Engineer: The target is a HEAT repeat domain-containing protein from Clostridia, possibly a single domain of it.

Target sequence: MQEPQNINELIRLMKNGRNESERIAAALDLGNFKSKEVVKALVEQLCIETSRAVQESIVSSLIKIGNENVAELAVELLKSDDAYLRNVGVEILATIGDSALEVFERMIMHPDKDVRQLVVNAIGEGQLKEAVMILRKVVEEDEEENVVAAAVEYLGEIGGSDEDKKAIKQALNRFSSPFFQYVGEVALKKLGG

Starting minibinder: MLSEAVEEVLEELEGLDPDEQEQLFKLFEELIEELESGEIDEEEFEEAYSKFIDFIKFLAFKR

Analyst: Every structure and outcome here is a computed prediction, and none comes from a binding measurement.

Engineer: What does Q23G do, in the binder's second helix?

Analyst: It ranks far lower than the starting design. Q23 rests against the target's Y182, and with glycine the binder has no reliable predicted placement. Glycine removes the side chain and tends to loosen helices, so either could contribute. The mutation is dropped.

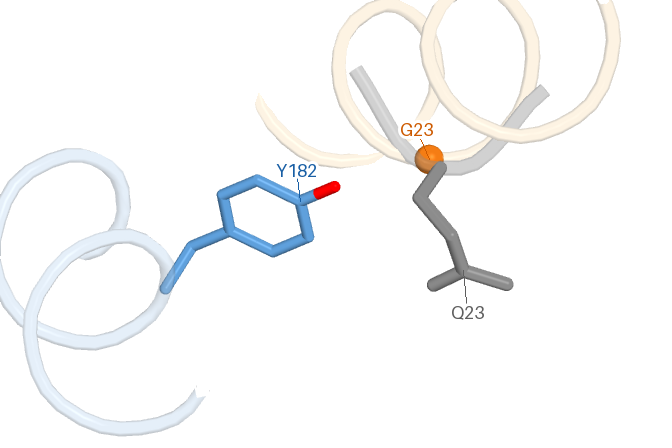
Q23G beside the target's Y182, with the old side chain in gray, the new one in orange and target residues in blue. In every panel, a dashed line is a polar contact in that particular model; a bond that most other predictions lack is treated as absent in the text.

Engineer: And R63E, at the binder's C-terminus?

Analyst: The predicted effect is negative, so R63 stays for now. The arginine forms a salt bridge with the target's E153, though it also lies near the like-charged K190. Glutamate makes no lasting contact, and it may be unwelcome near the acidic E153.

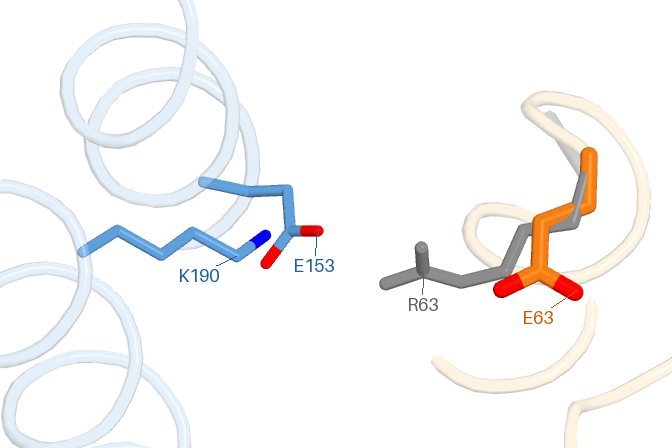
R63E with the target's E153 and K190.

Engineer: How does F61W fare, in the third helix?

Analyst: It is predicted to strengthen binding. F61 has no stable contact with the target, whereas tryptophan lies against the target's V90, N121 and E125. Its larger ring system probably reaches a surface that phenylalanine falls short of. This mutant becomes the parent sequence.

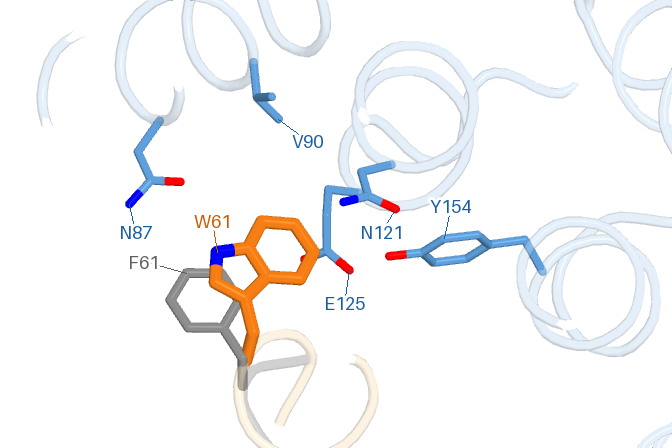
F61W with the target's N87, V90, N121, E125 and Y154.

Engineer: What about L24Y, in the second helix?

Analyst: It ranks level with the parent sequence, which keeps L24. Leucine and tyrosine both sit against the target's Y182, so the ring and hydroxyl appear to add nothing to a contact that leucine already makes.

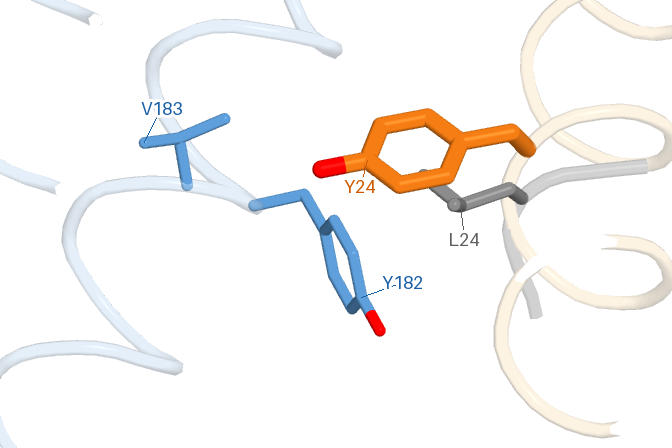
L24Y with the target's Y182 and V183.

Engineer: What happens with F58Y, in the third helix?

Analyst: This mutant underperforms badly in silico and is discarded. F58 nestles among the target's N121, A150, E153 and Y154, and with tyrosine the complex cannot be modelled with confidence. The only addition is a hydroxyl, which suggests that the site has no room or no hydrogen-bond partner for it.

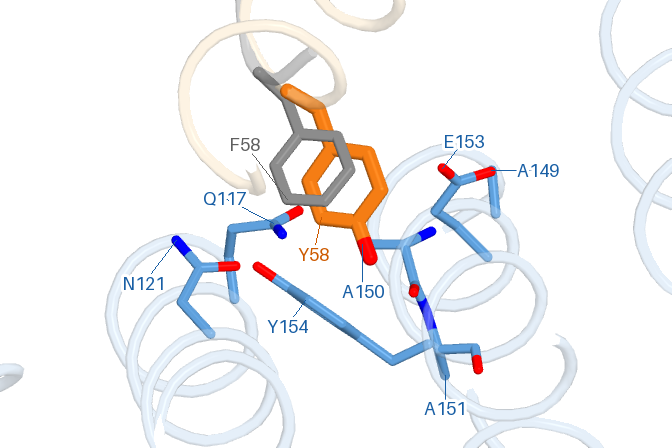
F58Y laid onto the earlier design's pose, with target residues including N121, A150, E153 and Y154.

Engineer: Back at the C-terminus, what does R63Q give?

Analyst: It is expected to enhance affinity, and it joins F61W in the parent sequence. Arginine's salt bridge to the target's E153 disappears and glutamine forms no persistent contact, so the contacts do not explain the gain. Since glutamate ranks lower and glutamine higher, I infer that the bridge is dispensable and that the trouble with R63E is its negative charge.

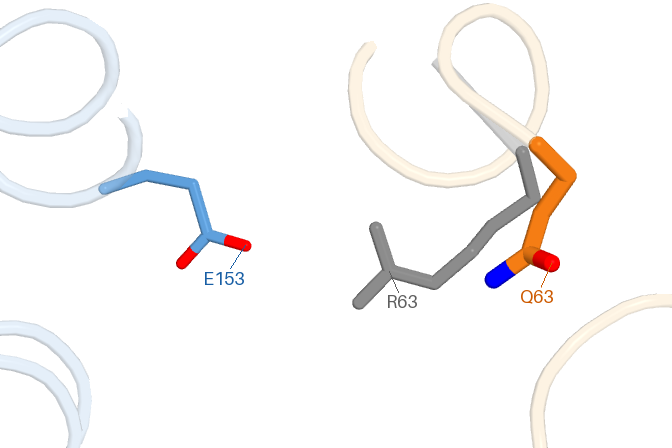
R63Q with the target's E153.

Engineer: How about E34M, in the second helix?

Analyst: The mutant ranks lower, and E34 is retained. Glutamate only grazes the target's P178, and methionine has no regular contact at all. So faint a contact explains little, although a charged side chain may suit this peripheral spot better than a greasy one.

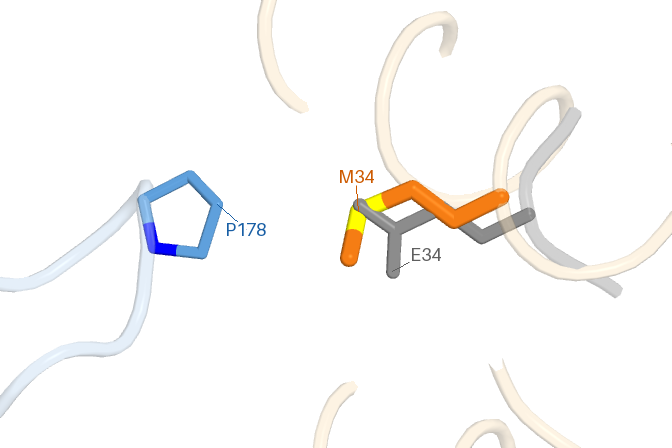
E34M with the target's P178.

Engineer: And D54F, in the third helix?

Analyst: It is predicted to weaken binding. D54 just brushes the target's N146, while phenylalanine presses against both Q117 and N146. Those are polar amides, and covering them with a nonpolar ring may displace water without replacing its hydrogen bonds. Added contact is not necessarily useful contact, and the parent sequence keeps aspartate.

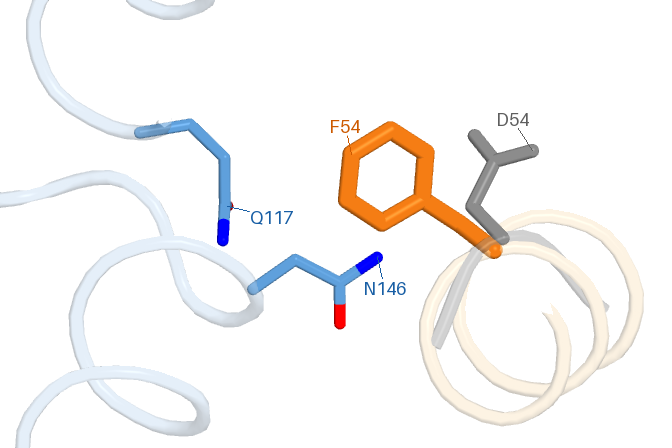
D54F with the target's Q117 and N146.

Engineer: What does L24F do?

Analyst: The ranking is essentially unchanged. Phenylalanine meets the target's Y182 as leucine does. Elsewhere the binder's L27 picks up the target's F179 and its L59 picks up E153, without a net benefit. Together with L24Y, this suggests that position 24 tolerates an aromatic ring but gains nothing from it, so leucine stays.

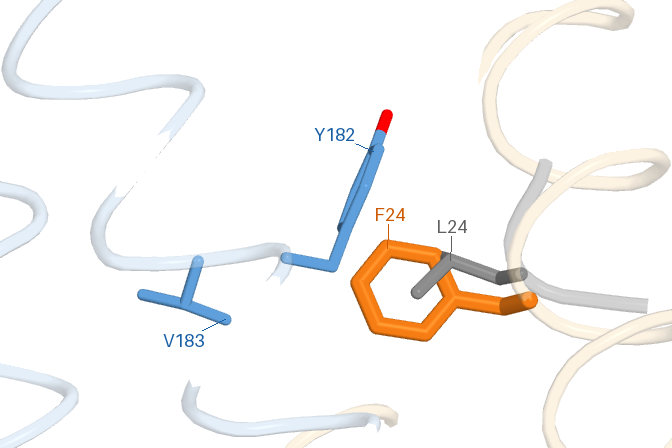
L24F with the target's Y182 and V183.

Engineer: One turn along that helix, what about L27V?

Analyst: It outperforms the parent sequence in silico and is carried forward. L27 touches the target's P178 and Y182, and valine keeps both while adding F179. The binder's E30 and E34 also settle against P178, and its K51 against F179. A plausible reading is that the shorter side chain lets the binder seat more snugly on this hydrophobic patch.

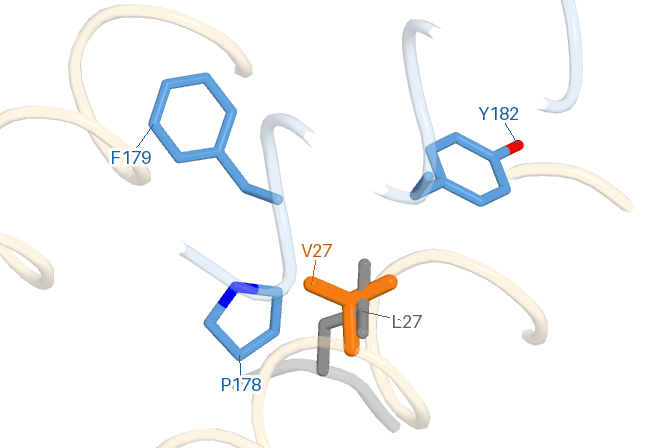
L27V with the target's P178, F179 and Y182.

Engineer: How does Q23G fare now that the parent sequence carries F61W, R63Q and L27V?

Analyst: This time the predicted effect is neutral. Glutamine's packing against the target's Y182 dwindles to a light touch with glycine, and the binder's K51 loses its contact with F179. The same mutation is very costly in the starting design, so the improved interface may depend less on Q23, though no one of the intervening mutations can be credited. With nothing gained, Q23 remains.

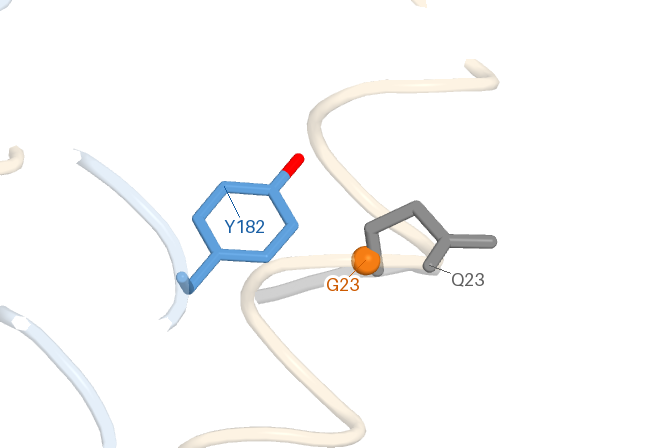
Q23G with the target's Y182.

Engineer: What comes of K62F, near the end of the third helix?

Analyst: It is expected to reduce affinity sharply. K62 lies along the target's E153 and Y154 and forms salt bridges with E153 and E157. With phenylalanine, no dependable binding arrangement emerges. A ring can supply packing but cannot pair with carboxylates, which probably explains why this acidic patch favors lysine. K62 is kept.

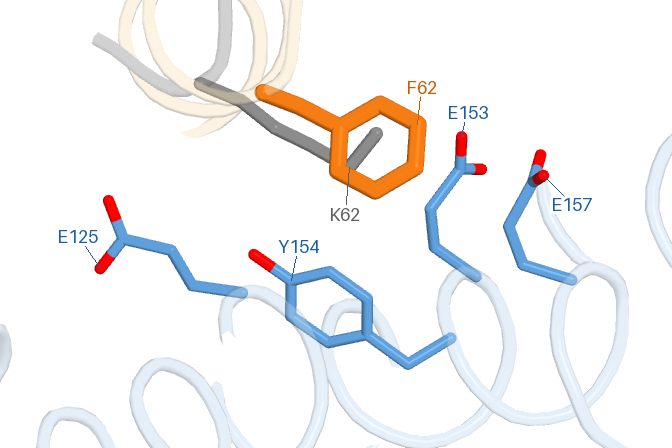
K62F with the target's E125, E153, Y154 and E157.

Engineer: And E8R, in the first helix?

Analyst: It ranks about the same, and the parent sequence stands. Neither glutamate nor arginine engages the target from here, so the charge reversal appears too remote to matter.

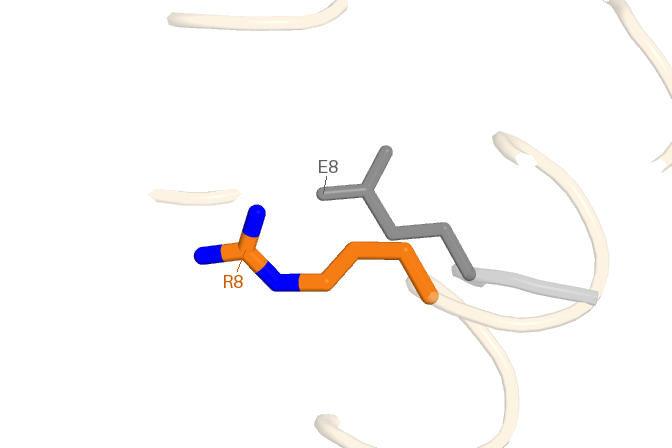
E8R, with no target residue close enough to be drawn.

Engineer: What does V27F do?

Analyst: The predicted effect is strongly negative, so valine stays. V27 fits against the target's P178, F179 and Y182, whereas the phenylalanine mutant has no trustworthy modelled position. Valine ranks above leucine and far above phenylalanine, an order that suggests limited space: a bulky ring could hold the second helix away from the target.

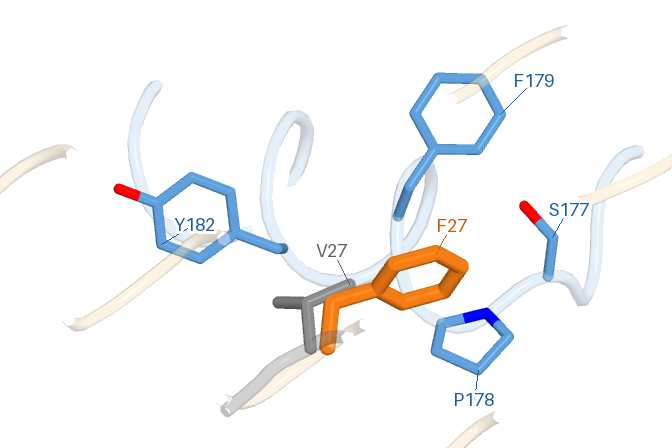
V27F laid onto the earlier design's pose, with the target's S177, P178, F179 and Y182.

Engineer: What about F58K?

Analyst: It underperforms by a wide margin and is not adopted. In place of F58's packing with the target's N121, A150, E153 and Y154, the prediction leaves the binder's placement uncertain. Lysine might in principle pair with E153, but it lacks the flat ring and would bring a charge into a closely packed site. Along with F58Y, this points to a preference for a wholly nonpolar ring.

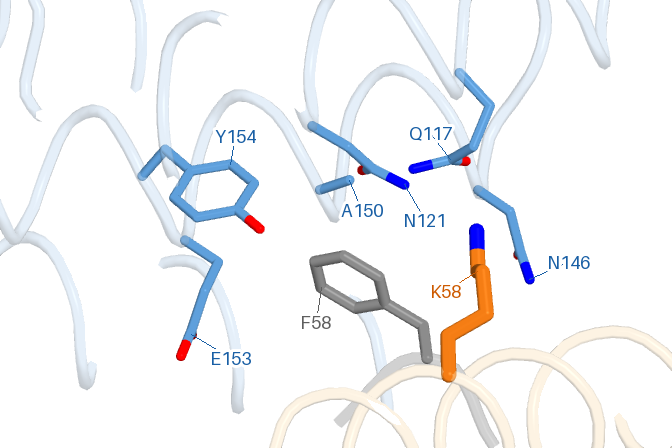
F58K laid onto the earlier design's pose, with target residues including N121, A150, E153 and Y154.

Engineer: How does Q23W turn out?

Analyst: It is predicted to weaken binding greatly, so glutamine is retained. Tryptophan still contacts the target's Y182, but the binder's E30 and E34 come away from P178, and its K51 from F179. These are the very contacts that those residues gain with L27V. Since this parent sequence tolerates glycine here, the likely problem is bulk that disturbs the seating of the helix.

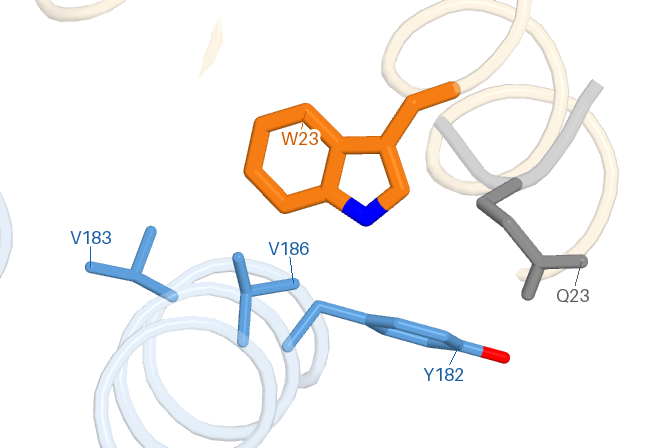
Q23W with the target's Y182, V183 and V186.

Engineer: And K51Y, in the third helix?

Analyst: It ranks far below the parent sequence and is set aside. K51 lies against the target's E145 and F179, forms a salt bridge with E145 and shares a backbone hydrogen bond with N146. The tyrosine mutant yields no convincing complex. Losing the positive charge is a likely cause, although the rigid ring may also fit poorly.

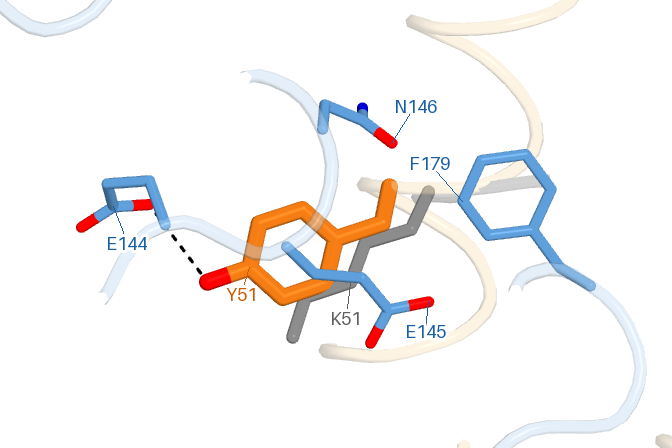
K51Y with the target's E144, E145, N146 and F179.

Engineer: Which design is best overall?

Analyst: The one carrying L27V, F61W and R63Q. It ranks far higher than the starting design, and its interface is predicted with confidence.

Final sequence: MLSEAVEEVLEELEGLDPDEQEQLFKVFEELIEELESGEIDEEEFEEAYSKFIDFIKFLAWKQ

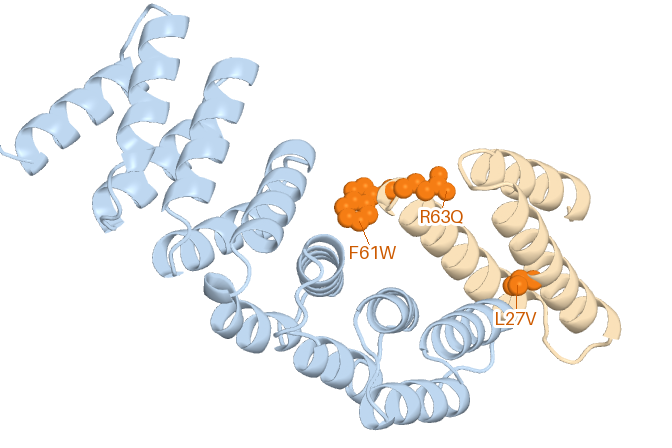
The whole final complex, with the target in pale blue, the binder in pale orange and the side chains that differ from the start as orange spheres.

Engineer: So what does this target want from a binder?

Analyst: The predictions favor a third helix that combines aromatic packing with well-placed lysines. Binder position 58 wants phenylalanine against the target's N121, A150, E153 and Y154, and position 61 does better with tryptophan, which reaches N121 and E125. The binder's K51 pairs with the target's E145, and its K62 with E153 and E157. The binder's F52 and F55 cover the target's F179, with F55 also meeting A149 and V183, though no mutant tests either.

On the second helix, they favor a compact hydrophobic residue, valine, at position 27 against the target's P178, F179 and Y182, with the binder's E30 and E34 beside P178. Leucine, phenylalanine and tyrosine do about equally well at position 24, and glutamine suits position 23, where tolerance of glycine depends on the rest of the design. At position 63, neutral glutamine ranks above either charged residue tried.

They disfavor bulky rings at binder positions 23 and 27, a hydroxyl or a charge at 58, aromatic replacements for the lysines at 51 and 62, an acid at 63, and hydrophobic replacements for the acidic residues at 34 and 54.